# Shaping a minibinder against a MarR family regulator

The target, a MarR family DNA-binding transcriptional regulator from Eubacteriales: MADIQDDRKLEETITRELFTSFSNVRKLMGKVHSNRVLHPAEFMMLGAIHHGGGKCGEDKGEDCAPGVSISELCKRAHSTKSATSKMLKGLEEKDYIKRITDTRDRRVVYITLTETGNEIIQDSTKRIHEFMEKTIQKMGEEEARNLIHTLNRLYDAMQEVTKESDESSTL

The starting binder, 70 residues long: DPYYYFQMFFMLLNAAAKAEESGDEELIEKVEEALDAFDRFLEADDKGDEEEKEEAFSALFRFFSELENQ

This is the structural model for those sequences.
Amino acid sequence: MADIQDDRKLEETITRELFTSFSNVRKLMGKVHSNRVLHPAEFMMLGAIHHGGGKCGEDKGEDCAPGVSISELCKRAHSTKSATSKMLKGLEEKDYIKRITDTRDRRVVYITLTETGNEIIQDSTKRIHEFMEKTIQKMGEEEARNLIHTLNRLYDAMQEVTKESDESSTL
Amino acid sequence: DPYYYFQMFFMLLNAAAKAEESGDEELIEKVEEALDAFDRFLEADDKGDEEEKEEAFSALFRFFSELENQ
Repeated sequence: MADIQDDRKLEETITRELFTSFSNVRKLMGKVHSNRVLHPAEFMMLGAIHHGGGKCGEDKGEDCAPGVSISELCKRAHSTKSATSKMLKGLEEKDYIKRITDTRDRRVVYITLTETGNEIIQDSTKRIHEFMEKTIQKMGEEEARNLIHTLNRLYDAMQEVTKESDESSTL
Repeated sequence: DPYYYFQMFFMLLNAAAKAEESGDEELIEKVEEALDAFDRFLEADDKGDEEEKEEAFSALFRFFSELENQ
């Protein structure tokens, strides 16, 4: 009884400290994303437009669309046409996107980013990149590499435990 | 684009921190589902599974849209 209780107290202390450390880092990383210009859903829409322009190549030969079709954006946004149209209208009013009619087929309307829209996305991700770069500089390169090594050791230990549990279940 | 994925991840971490501070168990569960969708999104993108990638994207987009509207 005493040995079991002592082991439980030691494991609980280490586990609590580990959880607290992970939680503190996670919470701080979340606060770094204080974006004053874009709401998260707007950021995802602009990103979908940015990435969607690159999807035309492999499956469709040389025909590259000048942007992402409205029907594709509605599909990605879980098909509420009015909500998607409302967000696109707002982004267009902010000059983050523009509409392009295909000169060969006027039934098709594409959405692409303006230069301002591209800059807004790049500015958002640049803040995170700079924050992490400065953080690593404050830690020092050697300490950052030691952290990565220790995290990999933790992952390996967790994998070993998972493998042992599976083998024990077989018995 | 790695910056796009990093930004999505940080937005999710922000939502997770706010959910934990609020103590709202329903929001915490939705954030956990969104984190799972993000993992599926990255895996689908790596494997070239466009159908799963779209489904995971849709789940993430809905999560953030609902968070902003309510």

Two binder helices meet the target. Helix 1 runs past the target's Arg26, Met29, His33, Phe43 and Ile128. Helix 3 covers a largely nonpolar target patch around Ala41, Met44, Met45, Ala77 and Met87, bordered by Arg76 and His78.

All structures and binding effects here are computed rather than measured. Each variant makes one or more swaps in the binder and is compared with the best design so far.

## Helix 3 and the methionine patch

Binder Phe10 rests on target Met29 and Ile128, while binder Phe61 nestles among target Ala41, Met44, Met45, Ala77 and Met87. Does F10Y with F61R give a stronger binder, a weaker binder or no change?

Prediction: A weaker binder. Tyr10 keeps the same partners, but Arg61 retains only Met44, turning toward target Ala48 and Leu73 and hydrogen bonding to the latter's backbone. Drawing this side chain away from the nonpolar patch is the likely cost, though the two swaps are not tested separately.

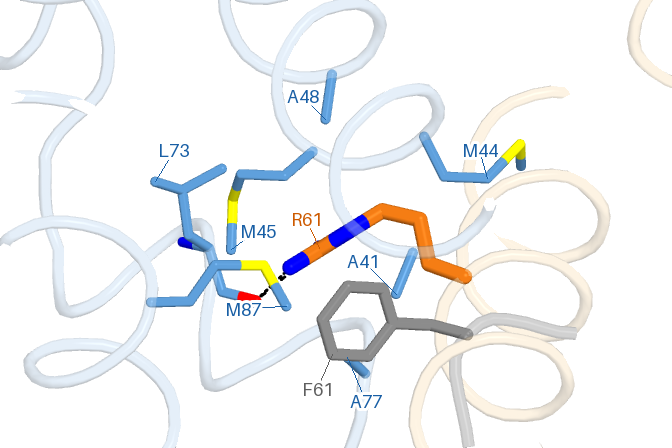
F61R, with the old side chain in gray, the new one in orange, and target residues including Met44, Ala48 and Leu73 in blue. The close-ups each come from a single predicted structure, whose polar contacts are dashed; the text goes by what most predictions agree on, which may be fewer bonds.

With binder Phe61 seated in that same cluster of target alanines and methionines, does F61D alone reduce the hold on the target?

Prediction: Yes, the hold is greatly reduced. No reliable bound arrangement emerges, so new contacts cannot be described. Aspartate is short and charged, and probably cannot replace the ring's packing or repay the cost of shedding water.

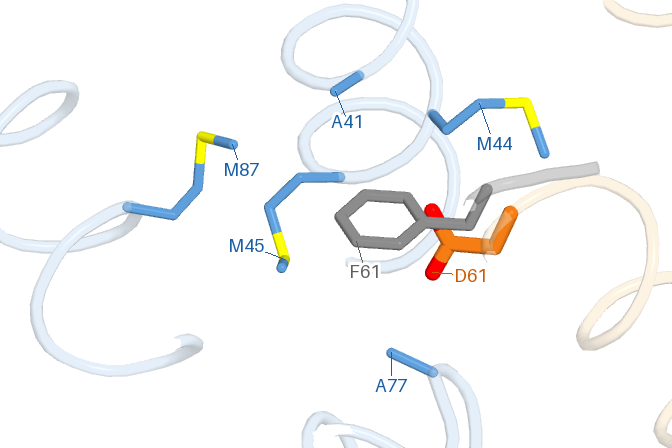
F61D beside target Ala41, Met44, Met45, Ala77 and Met87.

Binder Glu68 touches target His39 and Ala41, hydrogen bonding to the Ala41 backbone. Would E68R, together with F61N in the methionine patch, tighten or loosen the grip?

Prediction: Loosen it considerably. Asn61 reaches only target Met44, Arg68 lies against target Ala41 and Met87, and binder Phe64 slips off Ala41. Losing the ring at 61 would fit the earlier variants, although Arg68 may share the blame.

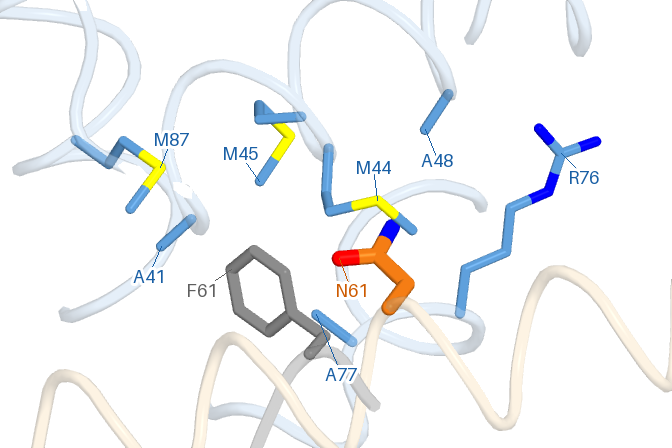
F61N with target residues including Ala41, Met44 and Met87.

Binder Phe6 grazes target Ile128, and binder Leu60 leans on target Met44. Does pairing F6M with L60K favour or disfavour binding?

Prediction: It strongly disfavours binding. Met6 finds target Met132 and Lys60 still meets Met44, so the contacts alone do not explain the drop. A charge beside the nonpolar patch may be costly, but removing the ring at 6 could matter too.

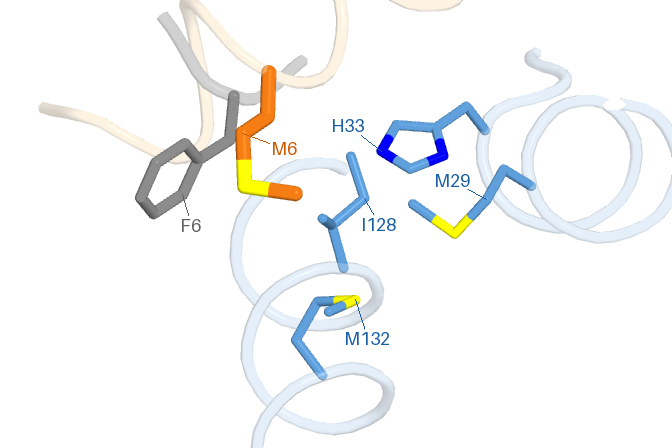
F6M near target Met29, His33, Ile128 and Met132.

## Around the target's His39 to Met44

Binder Glu68 sits by target His39 and bonds to the backbone of target Ala41. Where does E68M belong: stronger binder, weaker binder or no change?

Prediction: Stronger binder, and E68M is carried forward. Met68 gives up the hydrogen bond and settles against target His39 and Glu42. A neutral side chain plausibly suits the neighbourhood of Glu42 better than another negative charge. The earlier E68R also removed that charge, but F61N may have masked any benefit.

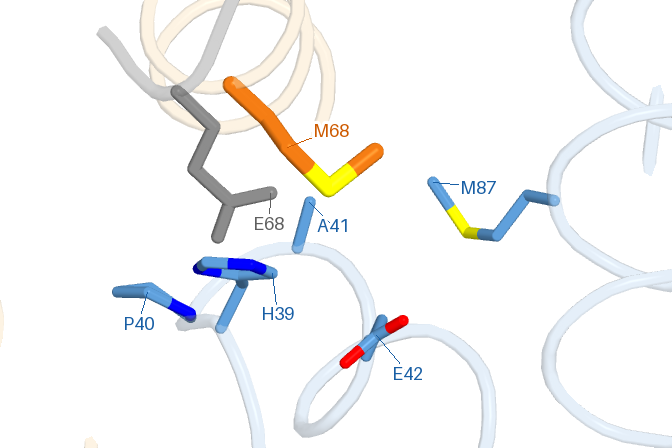
E68M alongside target His39, Pro40, Ala41, Glu42 and Met87.

Binder Leu60 has target Met44 as its partner. May I ask whether L60F reduces the binder's hold?

Prediction: Yes, sharply, and the binder has no dependable modelled placement. Since phenylalanine is also nonpolar, the likely trouble is shape: a broad, rigid ring may not fit where leucine does.

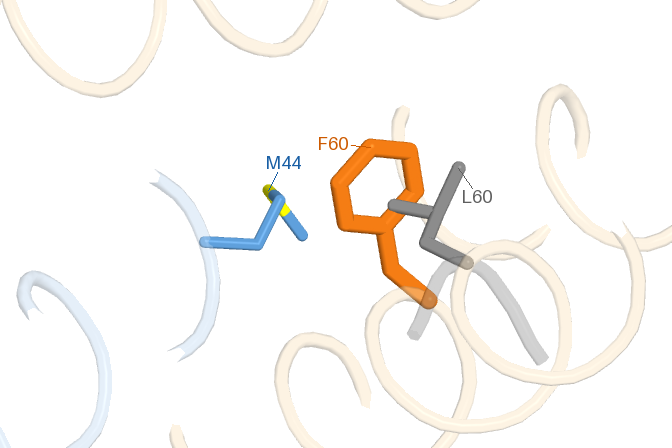
L60F next to target Met44.

Binder Gln7 hydrogen bonds to target His33 and touches Phe43, while binder Phe64 covers target Pro40, Ala41 and Met44. Would Q7E with F64L tighten or loosen the grip?

Prediction: Loosen it. Glu7 keeps both partners and adds target Ser124 and Ile128, whereas Leu64 no longer reaches Met44. That lost packing, a partly buried charge at 7, or both could be responsible.

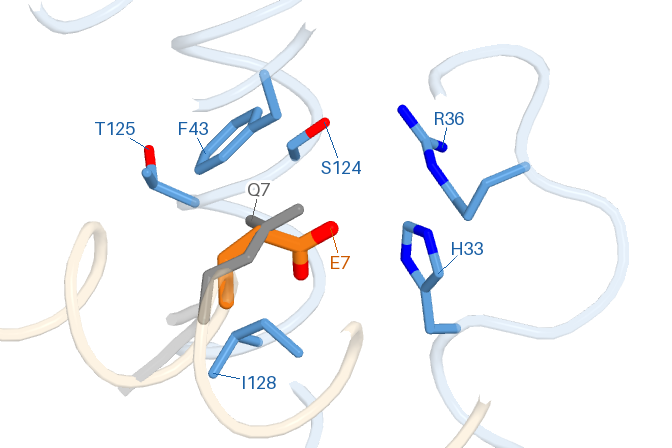
Q7E among target residues including His33, Phe43, Ser124 and Ile128.

Binder Phe61 occupies the methionine patch, and its neighbour Arg62 only brushes target Ala77 and His78. Do F61Y and R62N together favour or disfavour binding?

Prediction: They favour binding, and both join E68M in the best design so far. Tyr61 preserves the ring's contacts, and Asn62 hydrogen bonds to the Ala77 backbone. Binder Ser58 trades its bond to the backbone of target Arg76 for one to His78. Keeping aromatic packing while rearranging the polar rim probably helps, though neither swap can be credited alone.

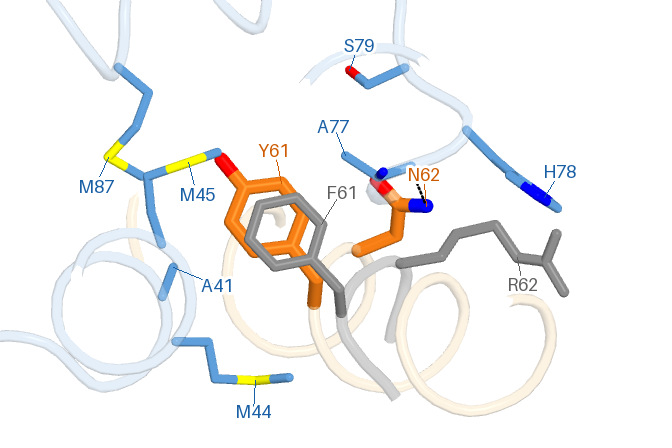
F61Y and R62N with target residues including Met44, Ala77, His78 and Met87.

## Along helix 1 and the flanks of helix 3

Binder Ala16 makes only glancing contact with target Arg26. Is the result of A16I a stronger binder, a weaker binder or no change?

Prediction: Essentially no change, so Ala16 stays. Ile16 still only skims Arg26, suggesting that extra bulk here has little to meet. Contacts gained elsewhere bring no clear benefit.

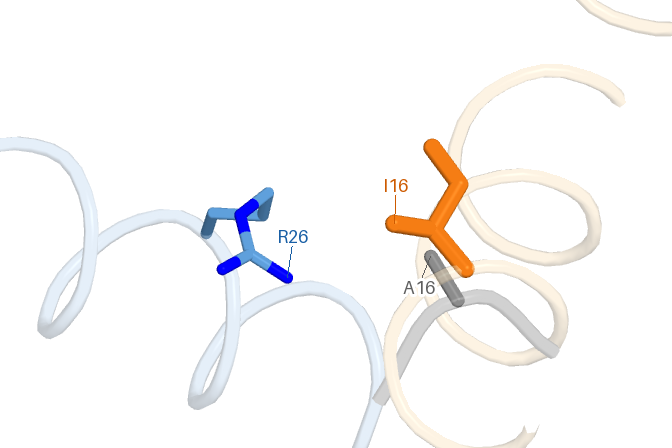
A16I near target Arg26.

Binder Asn14 lies on target Gly30 and bonds to its backbone, while binder Ser65 scarcely reaches target Ala41. Does N14Q with S65I reduce the hold?

Prediction: No, the hold is about the same, and neither swap is kept. Gln14 reproduces the backbone bond, and Ile65 rests more fully on Ala41. Either amide seems to serve at 14, and the added packing may be too modest to matter.

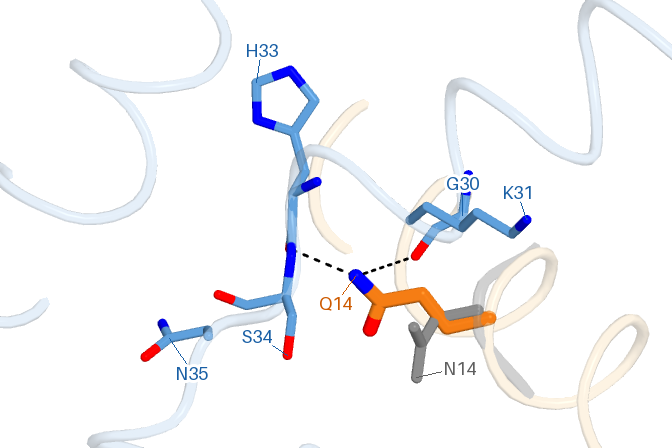
N14Q beside target Gly30, Lys31, His33, Ser34 and Asn35.

Binder Gln7 bonds to target His33 and touches Phe43 and Ile128, while binder Phe57 lies against target Met44 and Arg76. Would Q7I with F57V tighten or loosen the grip?

Prediction: Loosen it. Ile7 adds contact with target Ser124 and Thr125 but cannot form the hydrogen bond, and Val57 hardly reaches Met44. Binder Phe9 and Leu13 also lose target Met29, and binder Phe10 loses Ile128. The missing bond and the missing ring are both plausible causes.

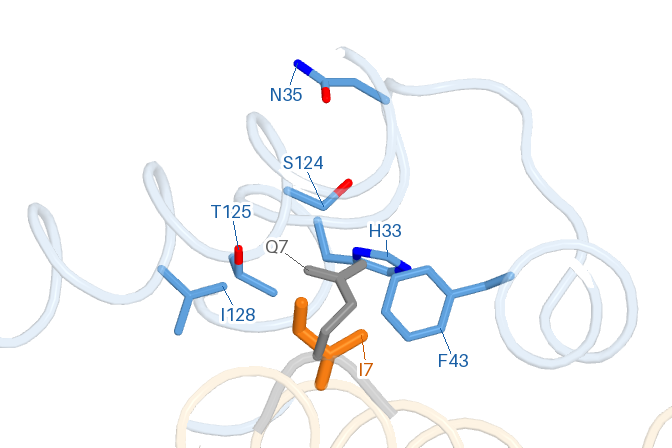
Q7I with target residues including His33, Phe43, Thr125 and Ile128.

## The rims at the target's Arg76 and Arg26

Binder Glu54 lies against target Lys75 and Arg76. Does E54W favour or disfavour binding?

Prediction: It does neither to any clear degree, and Glu54 remains. Trp54 contacts Arg76 but not Lys75. This rim position is probably exposed enough to accept a large ring without gaining from it.

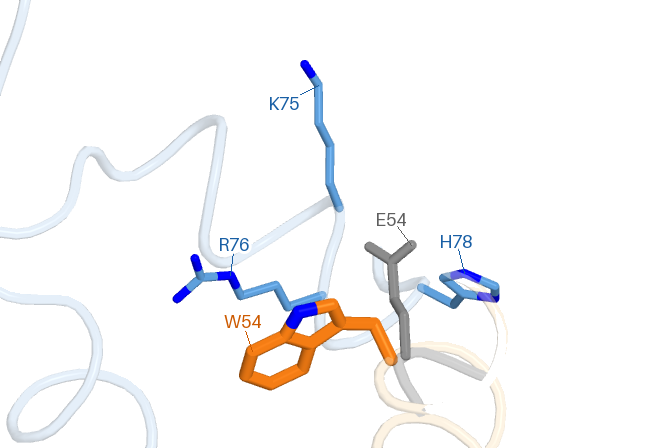
E54W by target Lys75, Arg76 and His78.

Binder Ala17 is just within reach of target Arg26, and binder Leu60 rests on target Met44. How should A17N with L60I be sorted: stronger binder, weaker binder or no change?

Prediction: Stronger binder, and both swaps are carried forward. Asn17 hydrogen bonds to target Arg26 and to the backbone of Lys27, which it also lies against. Ile60 keeps the Met44 contact with a side chain of similar size. The new bonds are an appealing explanation, but isoleucine's shape may also contribute.

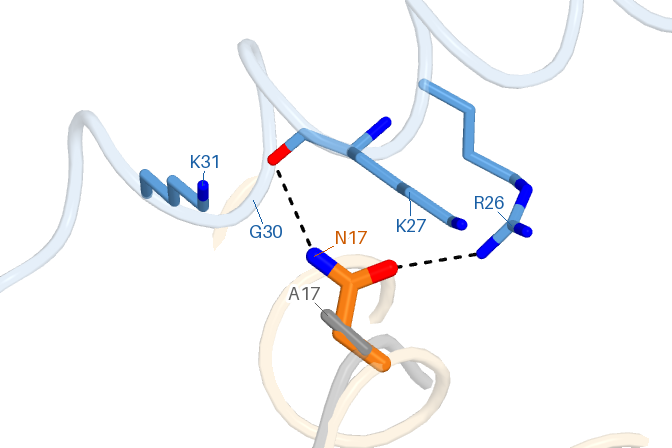
A17N facing target Arg26, Lys27, Gly30 and Lys31.

Binder Glu32, on helix 2, has no lasting contact with the target, while binder Glu54 touches target Arg76. Might E32Q with E54S reduce the hold?

Prediction: No, the hold is largely unaffected, and the swaps are set aside. Gln32 stays out of the interface, and Ser54 only brushes target Lys75, Arg76 and His78. Together with E54W, this suggests that position 54 contributes little.

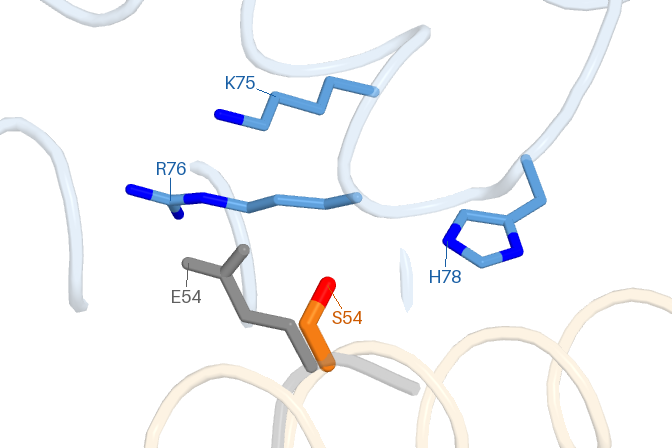
E54S near target Lys75, Arg76 and His78.

Binder Asn17 bonds to target Arg26 and Lys27, and binder Phe64 spans target Pro40, Ala41 and Met44. Would N17M with F64M tighten or loosen the grip?

Prediction: Loosen it. Met17 still touches Lys27 but forms neither hydrogen bond, and Met64 misses Met44, just as Leu64 did. Both losses could matter, and their shares cannot be separated.

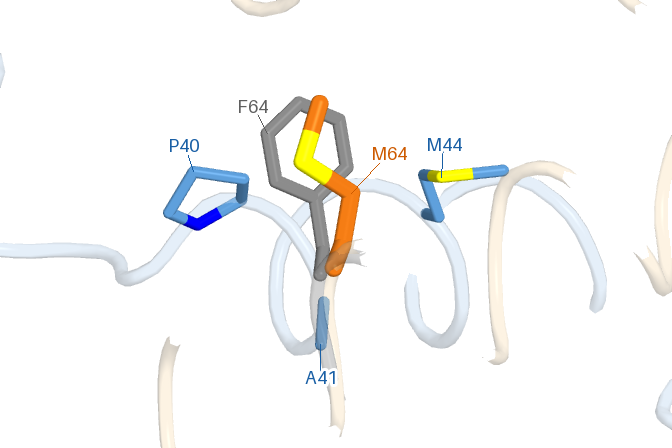
F64M over target Pro40, Ala41 and Met44.

## The whole interface

The best design overall carries A17N, L60I, F61Y, R62N and E68M. It is predicted to bind far better than the starting binder, with a confidently modelled interface.

Its sequence: DPYYYFQMFFMLLNAANKAEESGDEELIEKVEEALDAFDRFLEADDKGDEEEKEEAFSAIYNFFSELMNQ

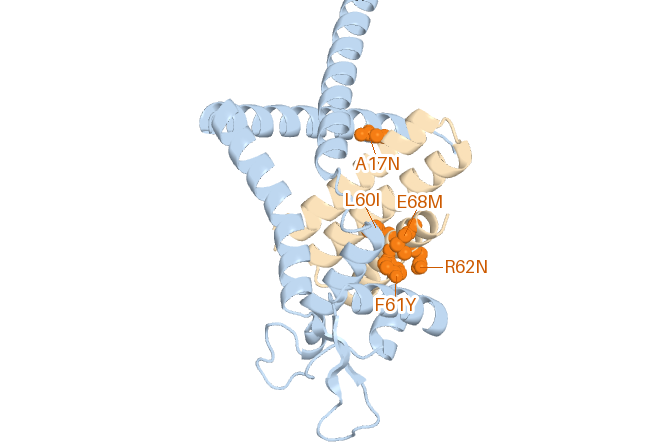
The final complex, with the target in pale blue, the binder in pale orange and side chains that differ from the start as orange spheres.

What does this target want from a binder? The predictions favour a nonpolar face on helix 3, centred on an aromatic ring at binder position 61 in the target's methionine patch. Leucine or isoleucine suits position 60, and methionine does better than glutamate at 68. Phenylalanines at 57 and 64 seem worth keeping against target Met44, although each is replaced only alongside another swap.

Around that core, the favoured designs carry neutral amides: Gln7 by target His33, Asn14 at target Gly30, Asn17 at target Arg26 and Lys27, and Asn62 at target Ala77. This evidence also comes from paired swaps, and in the final model Gln7 touches His33 without the hydrogen bond. Binder Tyr3, Tyr4, Phe9, Phe10, Met11 and Leu13 supply the packing along helix 1, and Glu20 forms a salt bridge with target Arg26.

The predictions argue against charged or small polar residues at 61, a bulky ring at 60, and probably a charge at 60 as well. They show little to gain from the swaps tried at 16, 32, 54 and 65.